# Designing an antibody Fv against ClpS

The target is the ATP-dependent Clp protease adapter protein ClpS from Rhizobiaceae: MANDTTLKPTTKPKLERPKLYKVMLLNDDYTPREFVIMVLKAVFRMSEEAGYRVMMTAHKMGTSVVMVAAKDIAETKAQEAVDLAKAADFPLMFITEPEE

The starting Fv, numbered sequentially along each chain, is: VH: QVQLQQSDAELVKPGASVKISCKASGYTYTSRYMHWAKQKPEQGLEWIGYIDFGNGETKYNEKFKGKATLTADKSSSTAYMQLNSLTSEDSAVYFCKRSILEHWGQGTTLTVSS VL: DIQMTQSPASLSVSVGETVTITCRASENVKFNVAWYQQKQGKSPQLLVYAALLLGDGVPSRFSGSGSGTQYSLKINSLQSEDFGSYYCQHLSNDHSTFGGGTRLEIK

In silico complex, binder last:
Amino acid sequence: MANDTTLKPTTKPKLERPKLYKVMLLNDDYTPREFVIMVLKAVFRMSEEAGYRVMMTAHKMGTSVVMVAAKDIAETKAQEAVDLAKAADFPLMFITEPEE
Amino acid sequence: QVQLQQSDAELVKPGASVKISCKASGYTYTSRYMHWAKQKPEQGLEWIGYIDFGNGETKYNEKFKGKATLTADKSSSTAYMQLNSLTSEDSAVYFCKRSILEHWGQGTTLTVSS
Amino acid sequence: DIQMTQSPASLSVSVGETVTITCRASENVKFNVAWYQQKQGKSPQLLVYAALLLGDGVPSRFSGSGSGTQYSLKINSLQSEDFGSYYCQHLSNDHSTFGGGTRLEIK
């Protein structure tokens, strides 16, 4: 029988979970409600009902969490949303910050 | 009411320069951008460029670099477009526009004729 | 630069018909599309912005749709006041391009 169990070092790679980042919607008083909901649906794939809740939370609390993802995804989605708002000349803002 | 008031029609000779103005009034908050577009008779619209009132930064359609120069006076909320070395190809209506939800200016007709 | 290919170039239709005008972008423009109506001798008037949203005071017979590279303006139950020219526009922070336009004539 082959001694195929000559132990190769099983260096398990040190698995670090990717650090997660929140995308946060910031409240503003100027951007039309229907535009905010459109962005939440188109960029973040929310239902209309979820988008409304996120928008109302931002209105009441100043900010609202829109998604949690790996850094690259969170930053890319936040930038897509900000770019869409800038093209329409709205002050709507999304930011990222680490989850913890 | 938000309004964009453009300067009067111009009749000019080839080789001259002209400066078209666009004054914004009635805003309750200031958007930063003023865009300009060209429309020749019975033709479509061409984007010329924009100016940022906040910092004076400009972007131009490559076709209009060297032809058009955009400036702004923040204190009077007035944007300007200078067109140089005029030819008959510059005869058109020129429009200004701020944010996407706002009306366009009324247009300024430029006629270049010898 | 992004190009916007608008079709048809002209259209002759009767009052009450439904019309669809399309714009094809040379790359994904991510809903950054506006639609305008222009009457002869007048400034353009906004119909649709962000591809999907009606401008203020725009009749509900107008609607925008699309995503990615393909966008449409639809006019249900055409009225006599709807004749004129229609333009799509791609608008971003750095750049803008208009479609070639569609002239809508009412029979």

All structures and binding changes here are computational predictions, not observations.

## Candidate 1

Does heavy-chain p.Tyr33Leu weaken or strengthen the predicted grip on the target?

It weakens it. Tyr33, in CDR-H1, only grazes target Asp89, and leucine yields no reliable pose to explain the loss. The starting design remains the parent sequence.

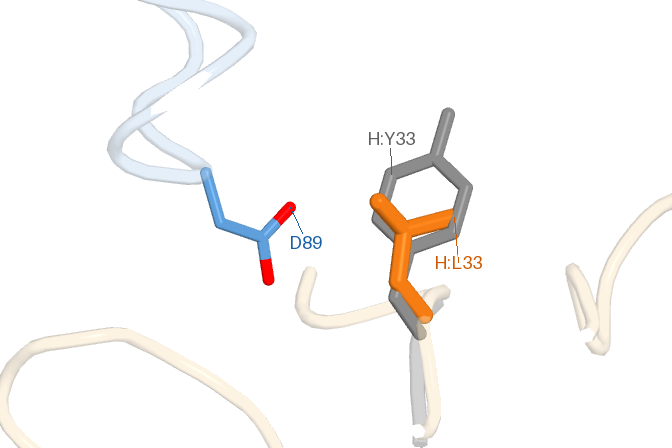
Heavy-chain p.Tyr33Leu near target Asp89, with the old side chain gray, the new one orange and target residues blue. Throughout, dashed lines are the polar contacts of just the one model drawn; the discussion ignores those that don't recur across predictions.

## Candidate 2

With heavy-chain p.Tyr33His and light-chain p.Phe31His/p.Tyr49Thr/p.Leu52Asn, does the modelled binder hold on differently?

Yes, it loses hold, and its pose is uncertain. The light-chain edits put polar groups where Phe31 meets target Ala42 and Leu84, Tyr49 meets Phe35 and Phe90, and Leu52 meets Met38. That greasy surface probably suits them poorly, though no edit is isolated. The parent sequence stays.

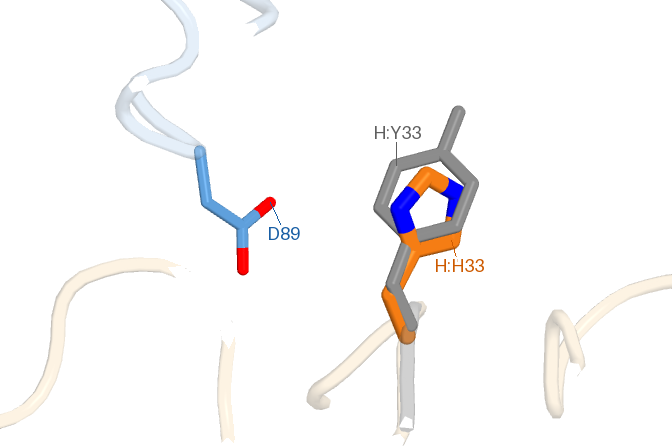
Heavy-chain p.Tyr33His near target Asp89, overlaid on the earlier pose.

## Candidate 3

Is predicted binding worse or better with heavy-chain p.Ser99Lys and light-chain p.Lys30Ile/p.Tyr49His/p.Leu91Tyr?

Worse, with no dependable pose, so the edits are dropped. Lysine could complement target Asp89 but may crowd the spot where Ser99 rests against it. His49 also offers target Phe35 and Phe90 a smaller, more polar ring.

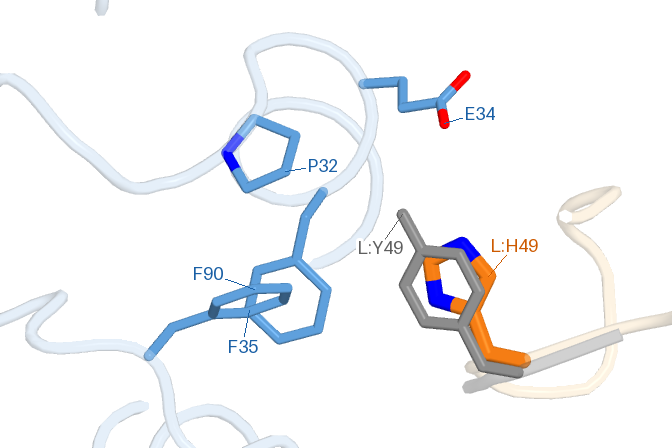
Light-chain p.Tyr49His overlaid on the earlier pose near target Glu34, Phe35 and Phe90.

## Candidate 4

Is heavy-chain p.Leu101Phe likely to reinforce the interaction?

No, it likely undermines it. Leu101, in CDR-H3, lies against target Phe90. Pairing two rings seems reasonable, but no trustworthy pose emerges and the cause is unclear. The parent sequence stays.

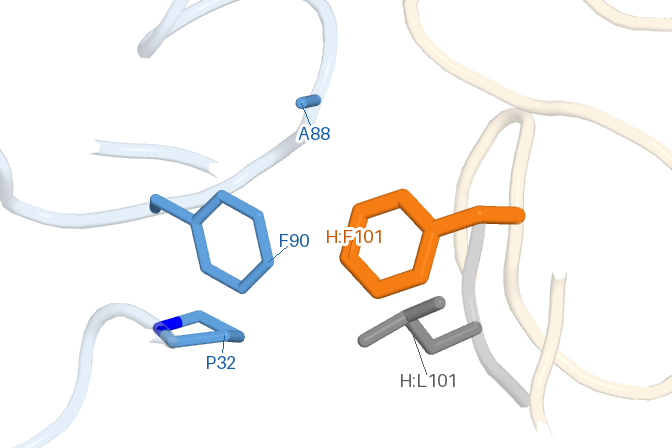
Heavy-chain p.Leu101Phe near target Pro32, Ala88 and Phe90.

## Candidate 5

Do heavy-chain p.Tyr29Phe/p.Leu101Ile and light-chain p.Leu53Phe/p.Leu54Ile weaken or strengthen the computed grip?

They weaken it and are discarded. Heavy-chain Leu101 sits against target Phe90, and light-chain Leu53 against Glu34, Phe35 and Met38. Their replacements remain hydrophobic, so shape may matter, but the pose is too uncertain to tell.

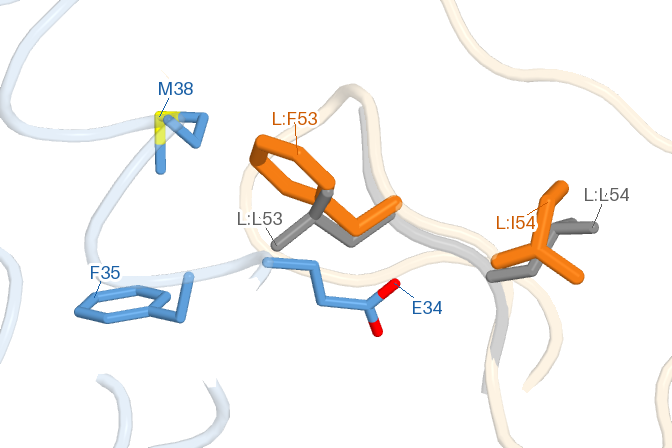
Light-chain p.Leu53Phe/p.Leu54Ile overlaid on the earlier pose near target Glu34, Phe35 and Met38.

## Candidate 6

If we swap in heavy-chain p.Leu101Glu and light-chain p.Asn32Gly/p.Leu53Phe/p.Ser92Arg, does the predicted hold change?

Yes, it loosens, again without a reliable pose. Glu101 brings a charge to a position that met nonpolar target Phe90, a plausible cost, though the other edits may contribute. None is kept.

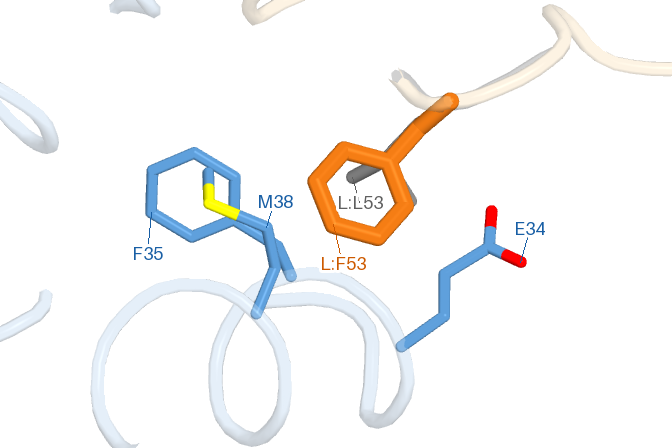
Light-chain p.Leu53Phe overlaid on the earlier pose near target Glu34, Phe35 and Met38.

## Candidate 7

Is modelled binding worse or better with heavy-chain p.Ile100Ala/p.Leu101Phe and light-chain p.Phe31Tyr/p.Ser92Phe?

Far better, and this becomes the parent sequence. Heavy-chain position 100 gives up its packing on target Ala88, while position 101 shifts from Phe90 to Ala87 and Ala88. Since Phe101 alone fared worse, the smaller Ala100 may make room for it, though no edit can be credited separately.

Light-chain Tyr31 keeps target Ala42 and trades Leu84 for Met38, while Phe92 finds no steady partner. Light-chain Leu91 settles against target Ala87, and Asp94 forms a salt bridge with target Lys86 as Asn93 leaves it.

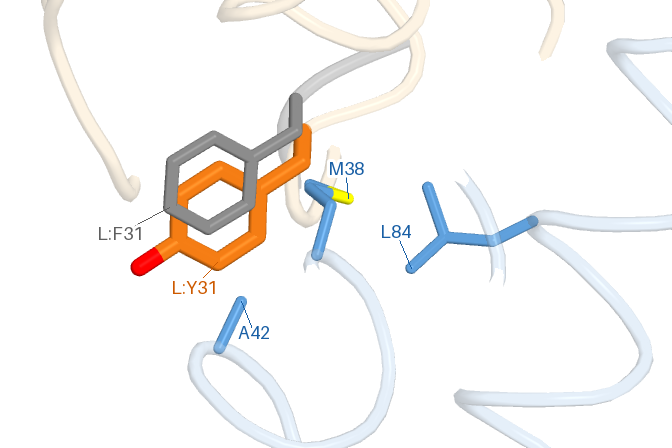
Light-chain p.Phe31Tyr near target Met38, Ala42 and Leu84.

## Candidate 8

Is heavy-chain p.Gly54Arg likely to reinforce the interaction?

Yes, it likely does, and it joins the parent sequence. Neither residue at this CDR-H2 position touches the target steadily, so contacts do not explain the gain.

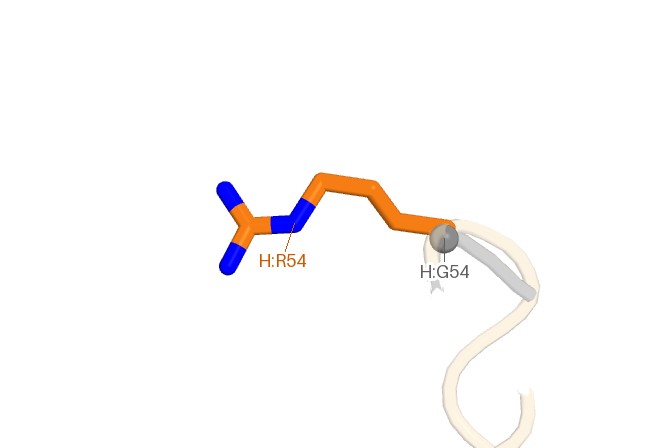
Heavy-chain p.Gly54Arg, with no target residue close enough to draw.

## Candidate 9

Do heavy-chain p.Tyr29Leu and light-chain p.Tyr31Trp/p.Leu91Phe weaken or strengthen the predicted grip?

They strengthen it, and all are carried forward. Light-chain Trp31, in CDR-L1, extends its reach from target Met38 and Ala42 to Val43 and Leu84. Light-chain Phe91 presses on target Ala87, which Asn32 releases. Broader rings plausibly cover these nonpolar helix faces better, although the edits are not separated.

Heavy-chain Leu29 largely gives up target Tyr30 and Pro91, but neighbouring Thr30 takes over both. Heavy-chain Tyr50 gains a hydrogen bond to target Lys86.

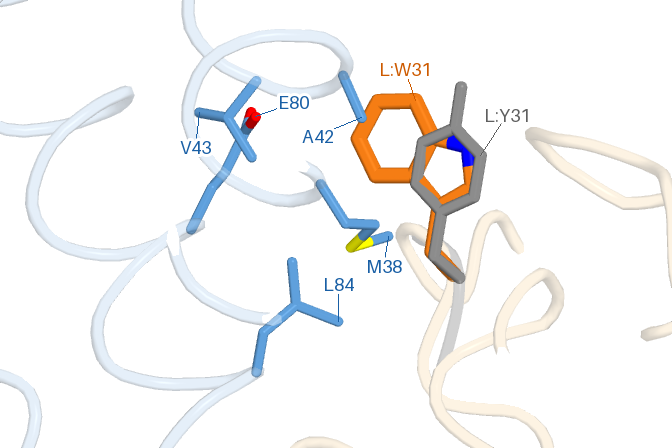
Light-chain p.Tyr31Trp near target Met38, Ala42, Val43 and Leu84.

## Candidate 10

With heavy-chain p.Tyr50His, does the modelled binder hold on differently?

Yes, it loses hold, so Tyr50 stays. The hydrogen bond to target Lys86 disappears, probably because histidine cannot reach as far as the tyrosine hydroxyl.

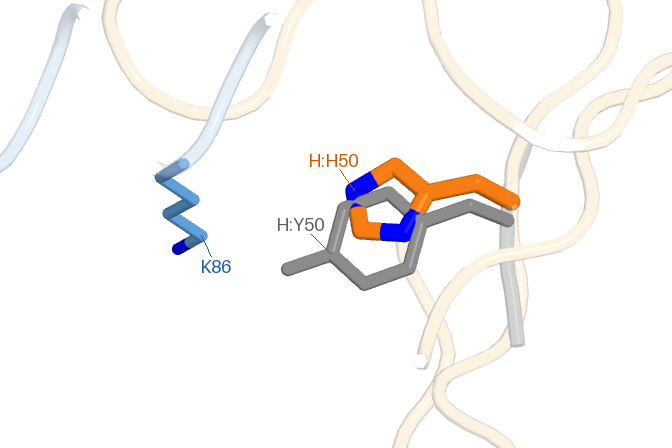
Heavy-chain p.Tyr50His near target Lys86.

## Candidate 11

Is predicted binding worse or better with light-chain p.Tyr49Asn?

Worse, so this framework tyrosine stays. Its ring lies against target Phe35, which asparagine merely brushes. Light-chain Ala50 also loses Phe35, and Trp31 and Leu53 lose target Met38, though Leu53 gains Glu34. The ring appears to support the surrounding hydrophobic patch.

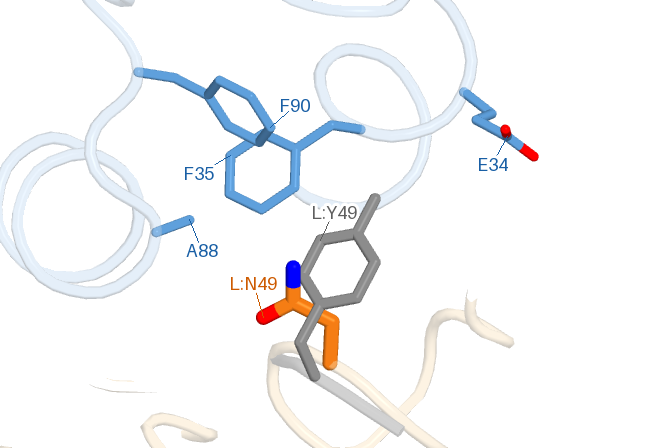
Light-chain p.Tyr49Asn near target Glu34, Phe35, Ala88 and Phe90.

## Candidate 12

Are heavy-chain p.Ser99Gly/p.Phe101Tyr and light-chain p.Asn32Ile/p.Leu91Phe's further change, p.Phe91Asn, likely to reinforce the interaction?

No, they likely undermine it severely and are dropped. Light-chain Ile32 adds target Asp83 and Ala87 to its Leu84 contact, and heavy-chain Tyr101 meets Ala87 and Ala88, whereas Phe101 now rests on Phe90 in the parent sequence. However, light-chain Asn91 loses target Ala87, heavy-chain Thr30 loses Tyr30 and Pro91, and heavy-chain Arg32 loses a backbone hydrogen bond to Asp89. These losses seem to outweigh the new packing.

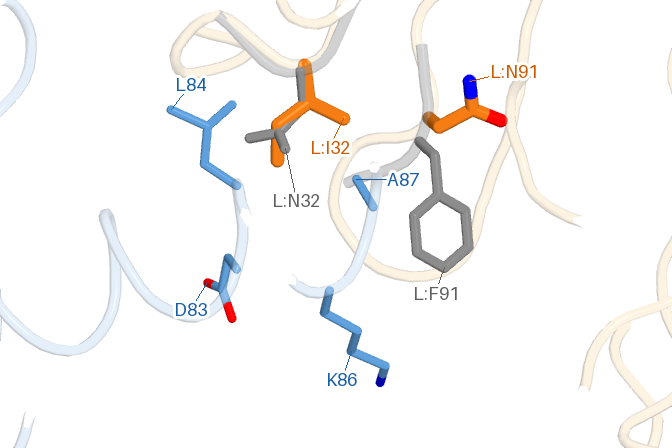
Light-chain p.Asn32Ile/p.Phe91Asn near target Asp83, Leu84, Lys86 and Ala87.

## Candidate 13

Does heavy-chain p.Tyr33His weaken or strengthen the computed grip?

It weakens it, so Tyr33 stays. The tyrosine now lies against target Lys86 and Asp89, with a backbone hydrogen bond to the latter. Histidine still bonds to Asp89 but loses the packing, and heavy-chain Ala100 gaining target Ala87 does not compensate. With leucine's earlier result, this suggests a large ring matters here.

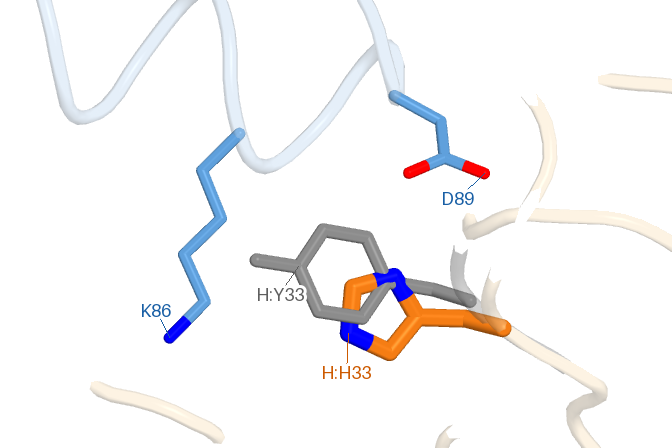
Heavy-chain p.Tyr33His near target Lys86 and Asp89.

## Candidate 14

If we swap in heavy-chain p.Phe101Trp, does the predicted hold change?

Yes, it improves, giving a new parent sequence. The ring moves from target Phe90 onto Ala87 and Ala88. Heavy-chain Ser99 and Ala100 also close onto these alanines, while light-chain Ala50 loses target Phe35. Alanines leave room for a broad ring, but Tyr101 reached them too, so the closer fit of the whole loop may be what counts.

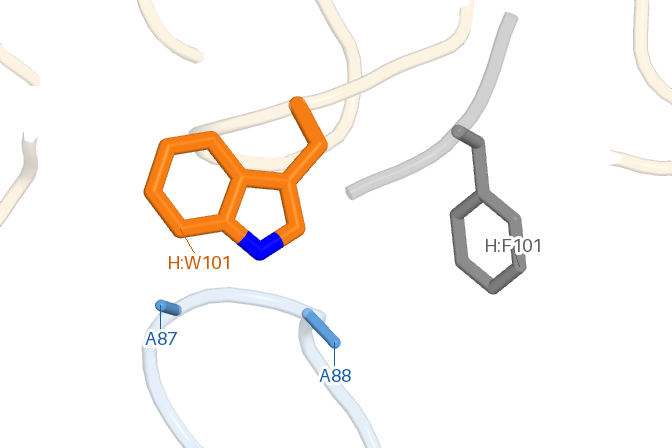
Heavy-chain p.Phe101Trp near target Ala87 and Ala88, with the old binder overlaid on the new pose.

## Candidate 15

Is modelled binding worse or better with light-chain p.Asp94Glu?

Neither; it is about the same, and Asp94 stays. Both acids form the salt bridge from CDR-L3 to target Lys86, whose flexible side chain presumably accommodates either length.

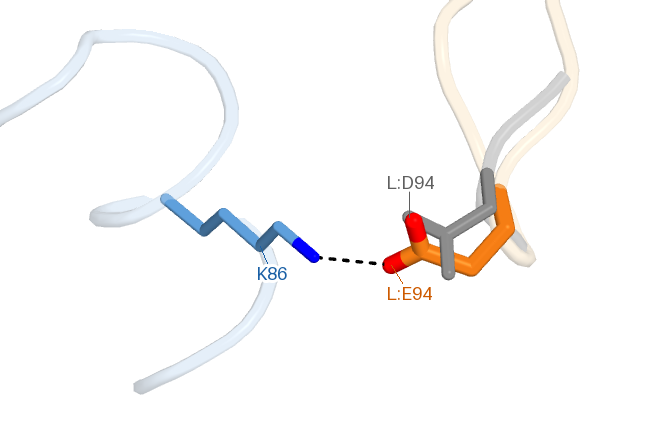
Light-chain p.Asp94Glu near target Lys86.

## Candidate 16

Is light-chain p.Trp31Ala/p.Asn32Glu/p.Asp94Asn likely to reinforce the interaction?

No, it likely does great damage, leaving no reliable pose. Ala31 lacks the ring that spanned four nonpolar target residues, Glu32 puts charge by target Leu84, and Asn94 cannot form a salt bridge with Lys86. Each could contribute, and none is kept.

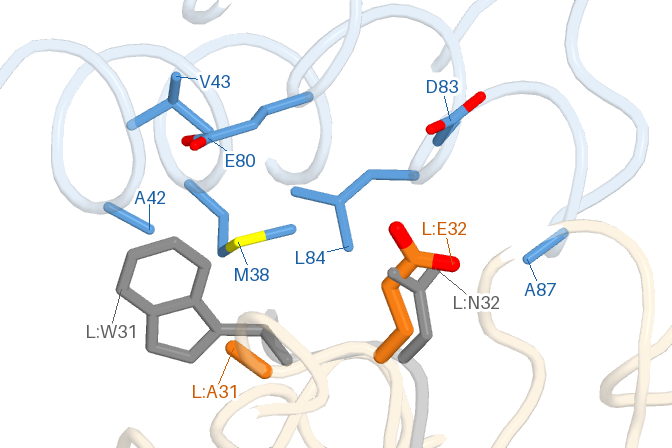
Light-chain p.Trp31Ala/p.Asn32Glu near target Met38, Ala42, Val43 and Leu84.

## Candidate 17

Does heavy-chain p.Tyr27Arg weaken or strengthen the predicted grip?

Neither; it is essentially unchanged, and Tyr27 stays. This CDR-H1 position has no steady target contact before or after, which may explain its tolerance.

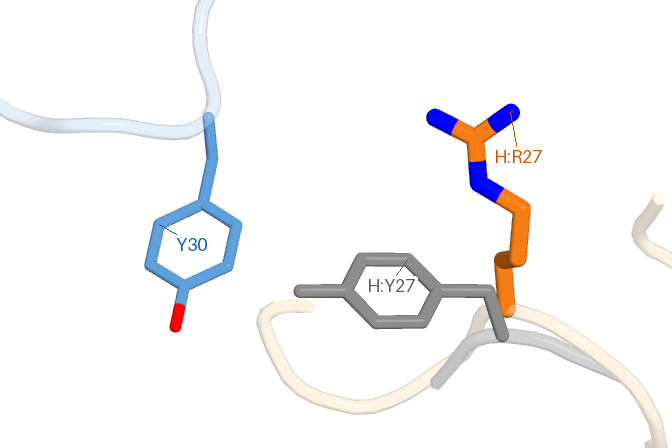
Heavy-chain p.Tyr27Arg near target Tyr30.

## Candidate 18

With heavy-chain p.Tyr27Met, does the modelled binder hold on differently?

Not really, so the parent sequence stands. Methionine also makes no steady contact. Heavy-chain Thr28 gains target Tyr30 while light-chain Asp56 nears the like-charged target Glu34, effects that may be small or cancel.

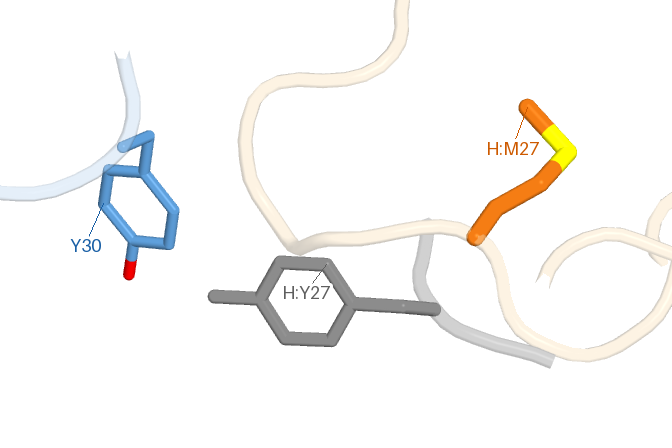
Heavy-chain p.Tyr27Met near target Tyr30.

## What does this target want from a binder?

The best design is candidate 14, which includes the edits of candidates 7, 8 and 9. It has a confidently modelled interface and is predicted to bind far better than the start: VH: QVQLQQSDAELVKPGASVKISCKASGYTLTSRYMHWAKQKPEQGLEWIGYIDFRNGETKYNEKFKGKATLTADKSSSTAYMQLNSLTSEDSAVYFCKRSAWEHWGQGTTLTVSS VL: DIQMTQSPASLSVSVGETVTITCRASENVKWNVAWYQQKQGKSPQLLVYAALLLGDGVPSRFSGSGSGTQYSLKINSLQSEDFGSYYCQHFFNDHSTFGGGTRLEIK

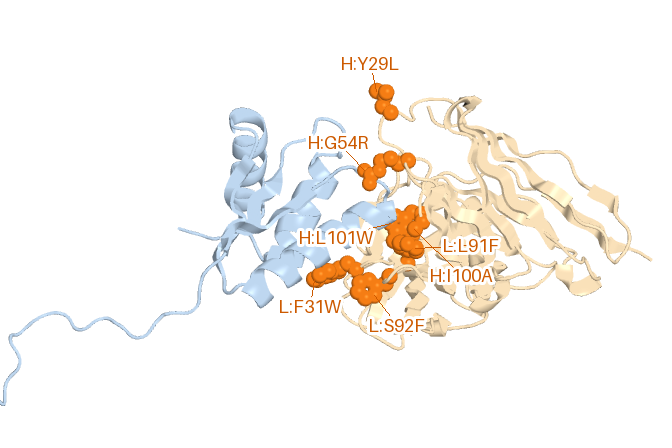
The final complex, with the target pale blue, the binder pale orange and side chains that differ from the start as orange spheres.

The predictions favor broad rings on the target's nonpolar helix faces. Light-chain Trp31 covers Met38, Ala42, Val43 and Leu84, and framework Tyr49 meets Phe35, with Leu52 and Leu53 alongside on Met38. Heavy-chain Trp101, beside a small Ala100, covers target Ala87 and Ala88, joined at Ala87 by light-chain Phe91.

Around this core, they favor polar partners with enough reach. Target Lys86 takes an acid at light-chain position 94 and a hydrogen bond from heavy-chain Tyr50. Heavy-chain Tyr33 packs against target Lys86 and Asp89 and, like Arg32, makes a backbone hydrogen bond to Asp89. Light-chain Lys30 pairs with target Glu80, though its value is not tested alone. Heavy-chain Arg54 helps for unexplained reasons, and position 27 is tolerant.

The predictions argue against shrinking the tyrosines at heavy-chain 33 and 50 or light-chain 49, and against small polar or charged replacements in the hydrophobic core. Bulk alone is not enough, since the benefit of a ring at heavy-chain 101 appears to depend on its surroundings.